The binder covered a mixed surface of the YgiT-type zinc finger domain protein from Oscillospiraceae: loops bearing phenylalanines and cysteines, strands with both acidic and aromatic side chains, and part of a helix.

Target sequence: MGCFFCKGTLKNSFTNHVVNLQNCIIIIKNVPCEECTQCGETFYSDDVAEQLEEIVNKFKKMVRDVAIFDYANMVA

Starting nanobody (VHH) sequence: QVKLEESGGGSVQAGGSLRLSCAASGHVSSNASMGWFRQVPGKEREGVARIRRIDGSTWYADSVRDRFTISQDNAKNTVYLQMNSLKLEDTAIYYCTLYDPLSGKYGEDSYVWGQGTQVTVSS

The two are predicted to dock like this:
């Protein structure tokens, strides 16, 4: 299936996911995604999106300034 | 739940300019993209321009490149589409959109849509 926005071809890729919270920033590196080769838009699978939300929920009260995680290290 | 409010549509003669605005209310993720689709009656919606919130990177459809400029004011959760050198073929309903990659699905249902604003270009 192609990119809904620009109809370009999607490729498997990795991206960094950034969450700006009131008191901290959480960065999750090397998140698996599909990326449009034409417009650069990124798309997460349902499983990846769920994992990202779980990681953020787990650490949002522990991080005061900035934390950087690697996606593969955070999943079983 | 995010809601989008568009403004700035209307009628203009070919060669003229219009500026569309879209304000988002509610929480907008750092990873979200905001942008515009347009639809001519009887045809599919087509992507026009988008801007990524986190880094300001832009993309434009070839049909509008060098004539349209998308920009953002993150303090107001607002994006703008400056449309210059308008042509008859730019006549369409313009929809503001927001896409969050955490939506987890592809396609129309993964986007938040405004109600649309009419742009009419006449000779």
């Amino acid at each position: 299936m192609g990119c809904f926005f620009c109809k370009g071809t999607l490729k498997n890729s990795f991206t960094n996911h950034v969450v700006n919270l009131q008191n901290c920033i959480i960065i999750i590196k090397n998140v698996p995604c599909e990326e449009c080769t034409q417009c650069g838009e990124t798309f997460y699978s349902d499983d990846v999106a769920e994992q990202l939300e779980e990681i953020v929920n787990k650490f949002k009260k522990m991080v005061r300034d900035v934390a950087i995680f690697d996606y593969a290290n955070m999943v079983a | 739940q995010v809601k989008l409010e568009e403004s700035g549509g209307g009628s203009v003669q070919a060669g003229g300019s219009l500026r569309l605005s879209c304000a988002a209310s509610g929480h907008v993720s750092s990873n979200a993209s905001m942008g515009w689709f347009r639809q001519v009656p009887g045809k599919e919606r087509e992507g026009v321009a988008r801007i990524r919130r986190i880094d300001g990177s832009t993309w434009y459809a070839d049909s509008v490149r060098d004539r349209f400029t998308i920009s953002q004011d993150n303090a107001k959760n607002t994006v703008y589409l400056q449309m210059n050198s308008l042509k008859l073929e730019d006549t369409a309903i313009y929809y503001c959109t927001l896409y969050d990659p955490l939506s987890g699905k592809y396609g129309e249902d993964s986007y938040v849509w405004g109600q649309g604003t009419q742009v009419t270009v006449s000779s």

All structures and outcomes below were model predictions, untested by experiment. Numbering is sequential along each chain, not by an antibody scheme, and all substitutions were in the binder.

## Candidate 1

S33->H + R50->F replaced two partners of target E41: hydrogen-bonded S33 (CDR1) and salt-bridged R50 (CDR2), which also contacted target F5 and the C39 backbone. Predicted binding was far weaker than that of the starting design. No reliable complex emerged, but losing polar partners for the carboxylate may have contributed.

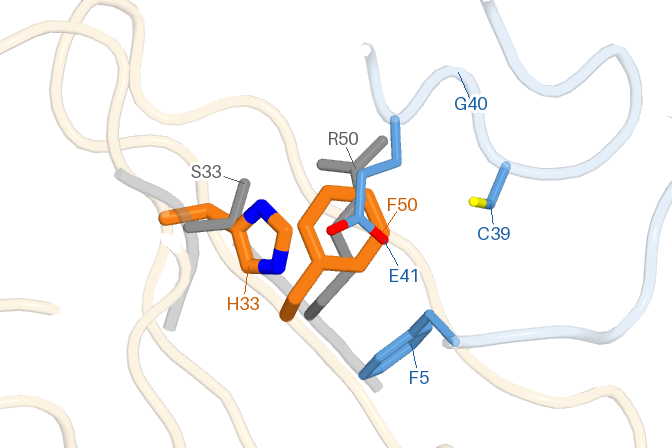
S33->H + R50->F near target F5, C39 and E41, with old side chains gray, new ones orange and target residues blue. Throughout, dashed lines are the polar contacts of just the one model drawn; the text goes by what most predictions agree on, which may be fewer bonds.

## Candidate 2

In R52->K + G107->S, the CDR2 arginine had hydrogen-bonded to the target G40 backbone, and the CDR3 glycine had grazed target F4. The result was a probable improvement, and both were carried forward. The new residues kept those contacts, while binder Y106 gained target L10 and binder R50 lost its salt bridge. These shifts did not clearly explain the gain.

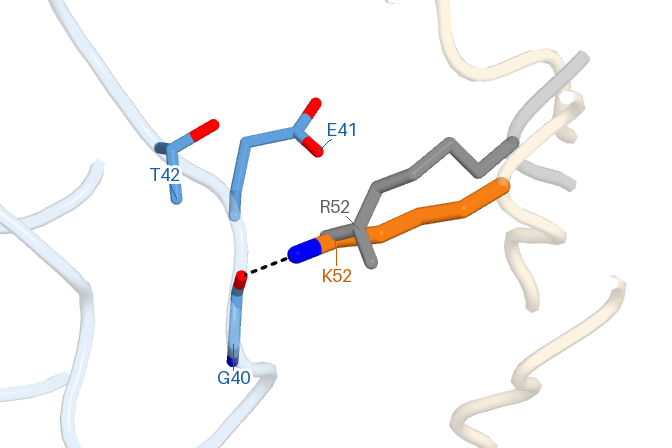
R52->K near target G40, E41 and T42.

## Candidate 3

S33->P + Y99->D removed the serine's bond to target E41 and a CDR3 ring lying against target E41 and F43. This binder was predicted to bind far more weakly than the best design so far. It could not be placed reliably; proline may have distorted CDR1, or aspartate repelled E41.

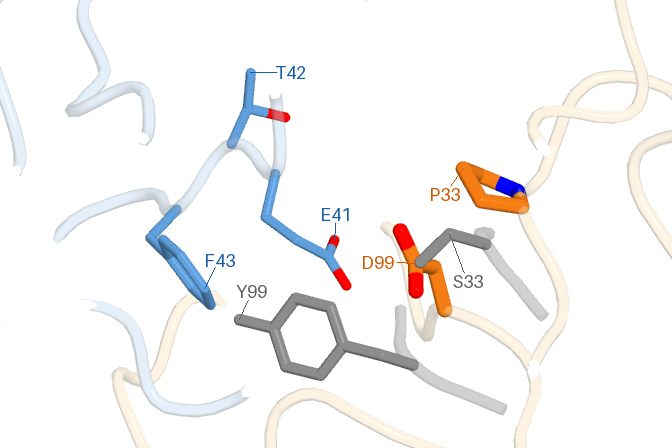
S33->P + Y99->D near target E41, T42 and F43.

## Candidate 4

Y99->T alone replaced the same ring over target E41 and F43. Modelling suggested better binding, and the substitution was kept. Threonine retained F43, binder P101 gained target T42, and binder Y106 bonded to the target E34 and E35 backbones, although binder L102 lost target L52. A smaller, uncharged residue perhaps let CDR3 settle differently.

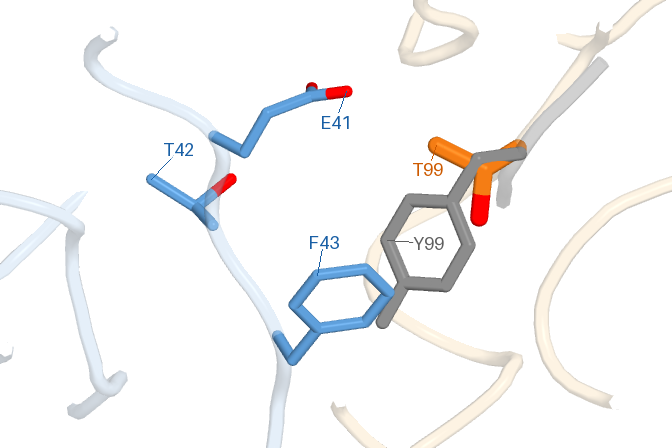
Y99->T near target E41, T42 and F43.

## Candidate 5

S33->G + Y111->I changed two hydrogen-bond partners of target E41; the CDR3 tyrosine had also touched target F4 and F43. The pair was expected to lower binding sharply. No dependable structure resulted, but neither replacement had a hydroxyl to offer E41, a plausible cause.

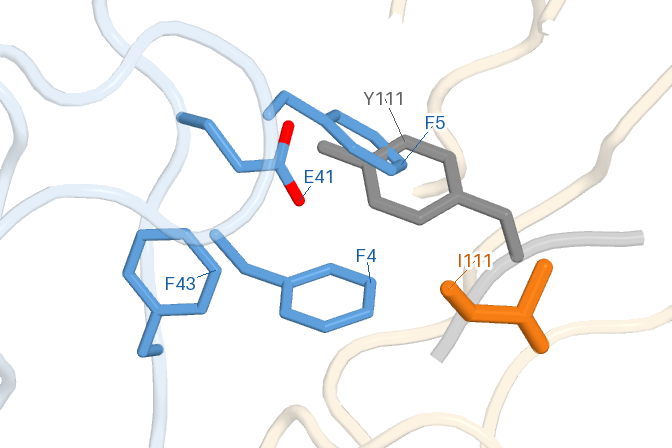
Y111->I near target F4, E41 and F43.

## Candidate 6

S30->L replaced a CDR1 serine that touched target V18 and hydrogen-bonded to target N20. Computed binding was on par with the best design so far, which was retained. Leucine lay against both residues, perhaps offsetting the lost bond with nonpolar contact.

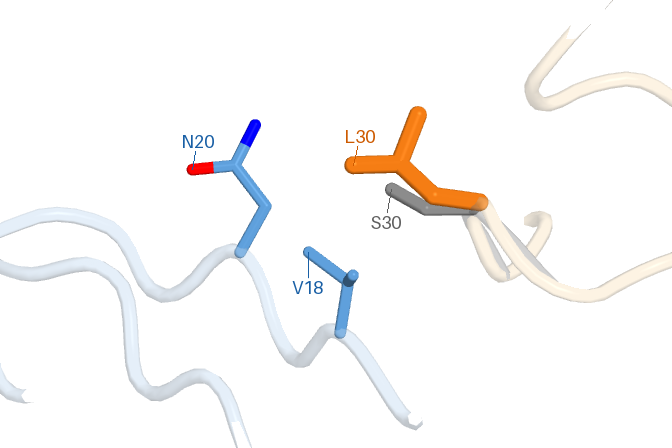
S30->L near target V18 and N20.

## Candidate 7

P101->A + L102->T altered CDR3 where proline met target T42 and Y44, and leucine met target H17, Y44 and A49. The prediction was a severe impairment. No trustworthy arrangement was found; the smaller replacements probably covered this largely hydrophobic patch poorly.

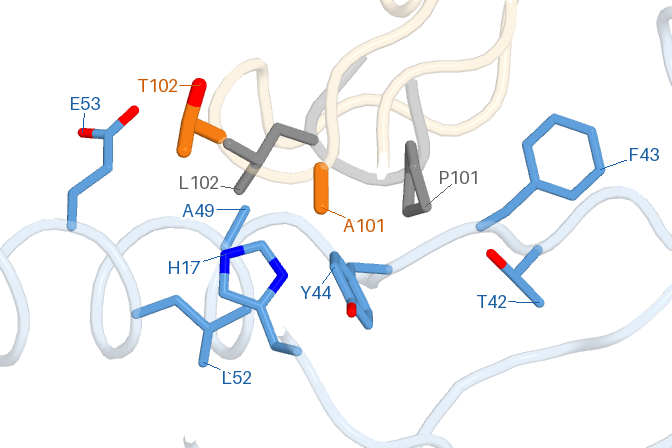
P101->A + L102->T near target H17, T42, Y44 and A49.

## Candidate 8

S30->P + Y111->L replaced the serine at target V18 and N20 and the tyrosine at target F4, E41 and F43. Calculations suggested much poorer binding. Proline still touched V18 and N20, but leucine kept only F4, and binder G47 and W59 lost bonds to the target backbone. Removing both hydroxyls and the ring may have loosened the wider interface.

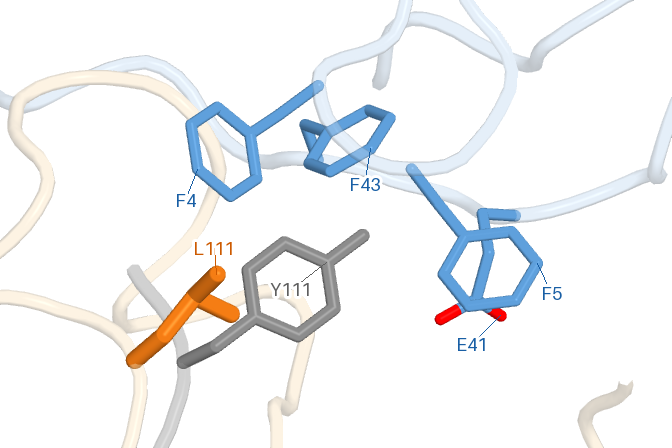
Y111->L near target F4, E41 and F43.

## Candidate 9

S30->L + S110->G changed the serine at target V18 and N20 and a CDR3 serine touching target F43. Predicted binding was left about the same, and neither was adopted. Leucine touched only N20 and glycine made no lasting contact, suggesting that these serines' contacts were dispensable.

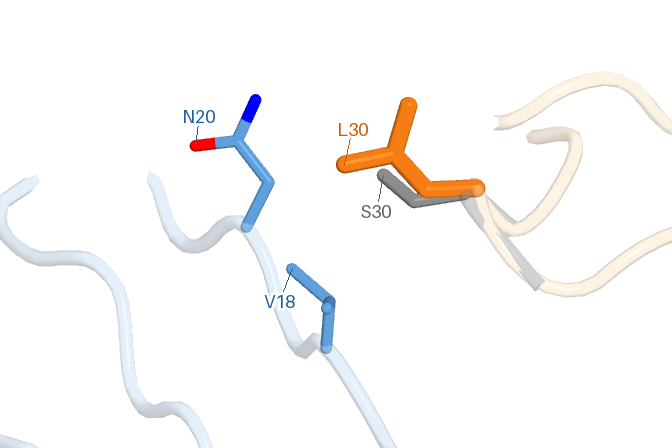
S30->L near target V18 and N20.

## Candidate 10

T99->H replaced the threonine resting against target F43. Modelled binding roughly matched the best design so far, so threonine stayed. Histidine touched target E41 and F43 and bonded to the T42 backbone. Losses elsewhere may have cancelled this: binder Y106 gave up its bonds to the target backbone, and binder S110 left F43.

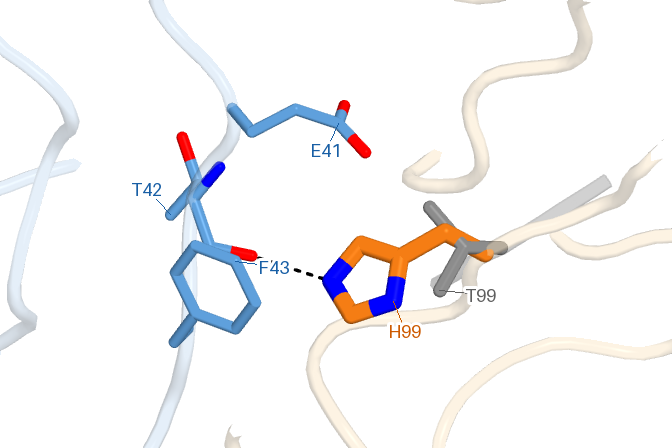
T99->H near target E41, T42 and F43.

## Candidate 11

Y106->P removed a tyrosine that contacted target L10, E34 and F43 and bonded to the E34 and E35 backbones. It was predicted to make little difference and was not kept. Proline preserved the L10 and F43 contacts, hinting that nonpolar contact could suffice in this design.

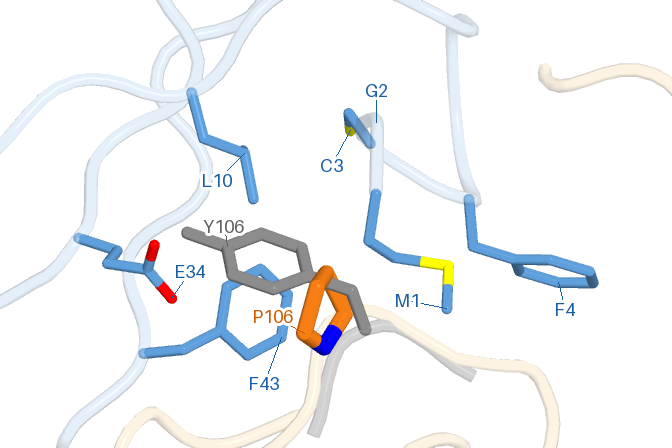
Y106->P near target L10, E34 and F43.

## Candidate 12

S33->R + S107->F enlarged serines that had bonded to target E41 and brushed target F4, respectively. This binder was computed to bind far more weakly. Arginine formed a salt bridge with E41 and phenylalanine reached target M1, but binder T99 lost target F43 and binder Y106 lost target E34. The added bulk may have displaced CDR3 despite the favorable charge pairing.

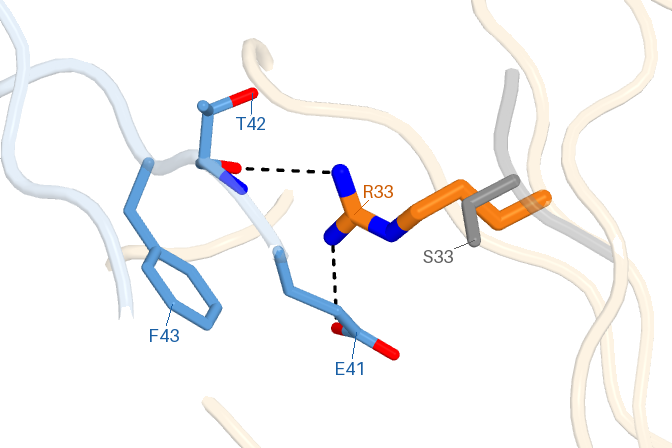
S33->R near target E41, T42 and F43.

## Candidate 13

In N31->L + E108->F, the CDR1 asparagine had hydrogen-bonded to target H17 and the V18 backbone, and the CDR3 glutamate had touched target F4. Modelling pointed to much poorer binding. Leucine still met H17 and phenylalanine met F4, but the amide's bonds were gone, a likely cost that was not tested separately.

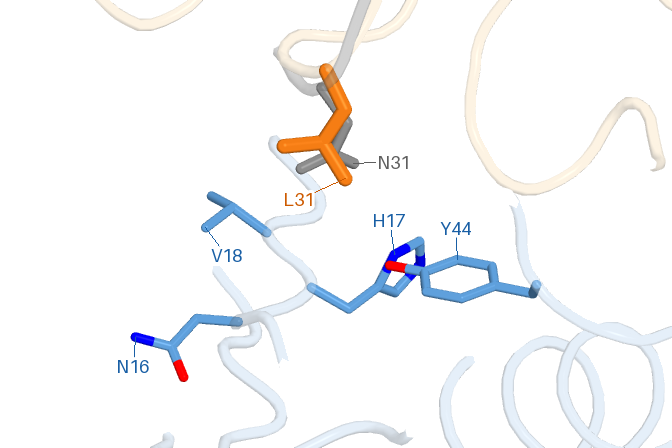
N31->L near target H17 and V18.

## Candidate 14

S110->G alone removed the side chain touching target F43. It was expected to leave binding essentially intact and was not adopted. Glycine had no persistent contact, and binder Y106 exchanged its bonds to the target backbone for one to the target E34 side chain, apparently an even trade.

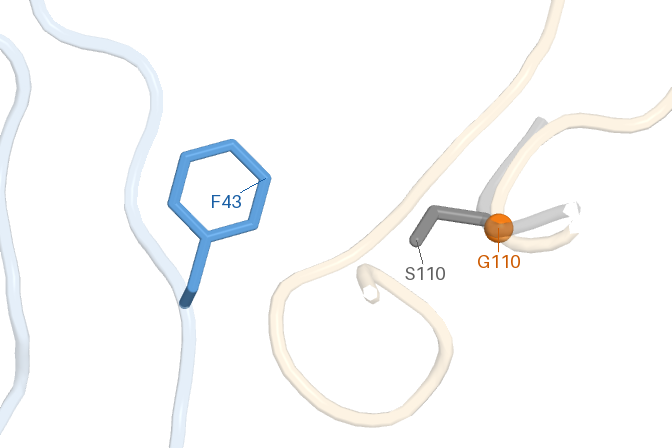
S110->G near target F43.

## Candidate 15

T99->H + S110->G together replaced two residues touching target F43. Predicted binding was stronger than that of the best design so far, and both were carried forward. Histidine contacted target E41, F43 and the T42 backbone, glycine made no stable contact, and binder K52 gained a hydrogen bond to T42. Each substitution had been neutral alone, so glycine may have given CDR3 the room or flexibility to exploit histidine.

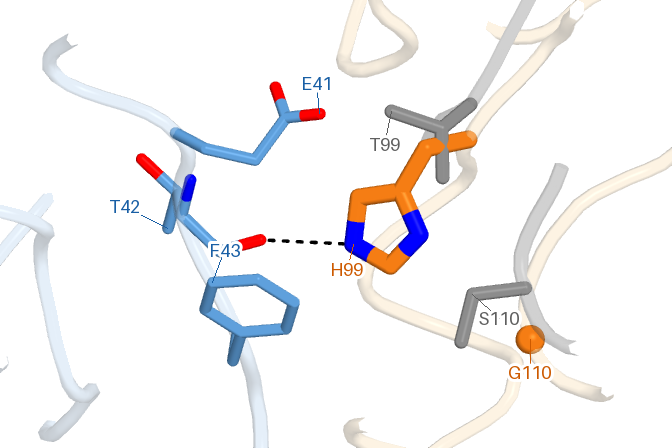
T99->H + S110->G near target E41, T42 and F43.

## Candidate 16

P101->S replaced the proline lying against target T42 and Y44. The result was a probable impairment. Serine kept Y44 and bonded to the T42 backbone, which presumably did not compensate for proline's rigidity and nonpolar surface.

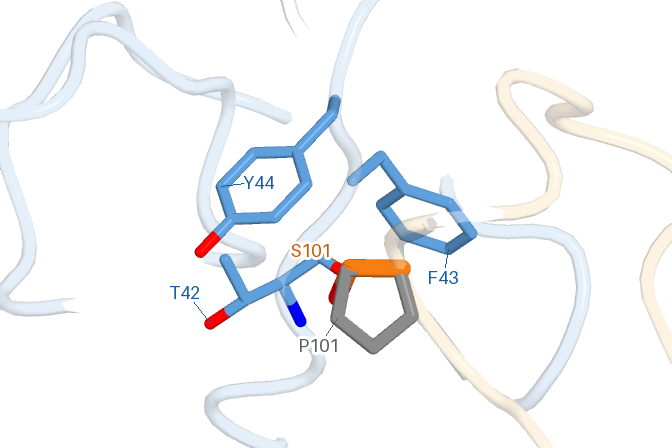
P101->S near target T42, F43 and Y44.

## Candidate 17

I54->D + Y111->W changed a CDR2 isoleucine against target V18 and the tyrosine that touched target F4 and bonded to E41. This binder was predicted to bind more weakly. Aspartate made no consistent contact, while tryptophan touched target F4, F5 and E41 without the hydrogen bond. Losing either that bond or the hydrophobic V18 contact could explain the decline.

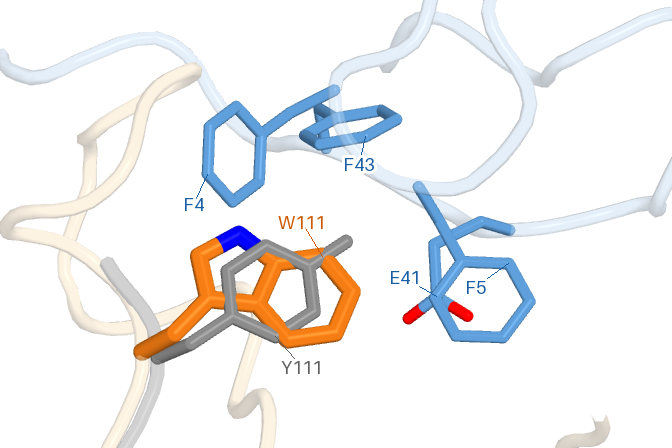
Y111->W near target F4, F5 and E41.

## Candidate 18

G104->K + Y106->F replaced a CDR3 glycine skimming the target around D46 and A49, and the tyrosine contacting target L10, E34, F43 and Y44. Calculations suggested poorer binding. Lysine touched A49, while phenylalanine kept only L10 and F43. The lost E34 hydrogen bond may have mattered, but proline had been tolerated at 106 earlier, so replacing the flexible glycine was also a plausible cause.

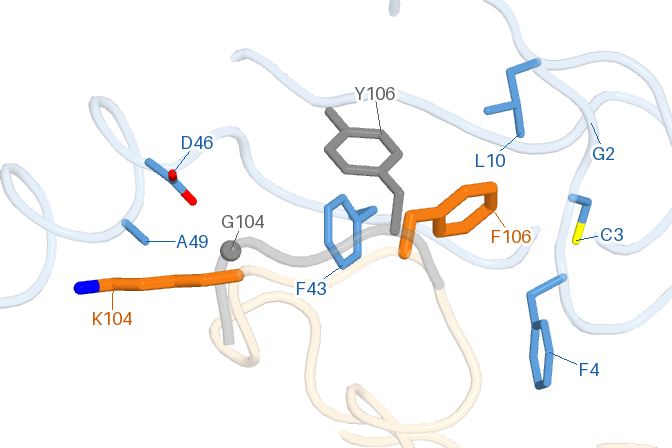
G104->K + Y106->F near target L10, F43, D46 and A49.

## The final design and the target's preferences

Candidate 15 was the best overall. It carried R52->K + Y99->H + G107->S + S110->G and was predicted to bind far better than the starting design, with a confidently modelled interface.

Final sequence: QVKLEESGGGSVQAGGSLRLSCAASGHVSSNASMGWFRQVPGKEREGVARIKRIDGSTWYADSVRDRFTISQDNAKNTVYLQMNSLKLEDTAIYYCTLHDPLSGKYSEDGYVWGQGTQVTVSS

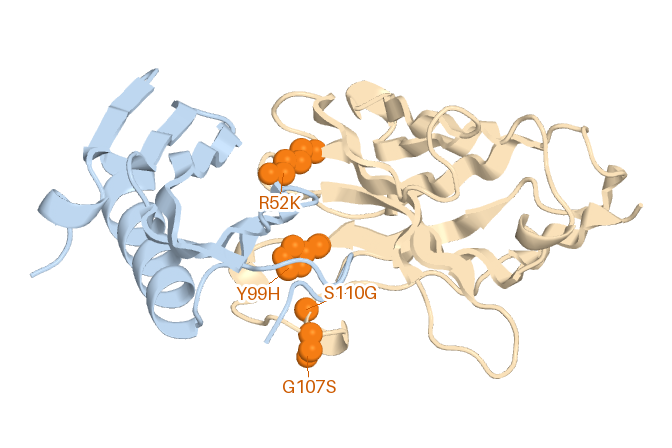
The final complex, with the target pale blue, the binder pale orange and side chains differing from the start as orange spheres.

The predictions favored hydrophobic cover for the target's aromatic patches. Binder F37, W59 and W113, framework residues that were never varied, joined Y111 around target F4 and F5, while rigid P101 and aliphatic L102 of the binder covered target Y44 and the adjoining helix.

Along the strands, they favored well-fitted hydrogen-bonding groups: an amide at binder 31 for target H17 and V18, and a small serine at 33 and a tyrosine at 111 for target E41. Every candidate altering these positions fared worse, although each carried a second substitution. Beside target F43, binder 99 did best as histidine paired with glycine at 110, and binder K52, introduced together with S107, bonded to target G40 and T42. Binder positions 30 and 106 tolerated leucine and proline, respectively.

The predictions argued against bulk at binder 33, acidic residues facing target E41 or V18, and trimming the nonpolar pair at binder 101 and 102. A new salt bridge or hydrogen bond did not by itself ensure better predicted binding.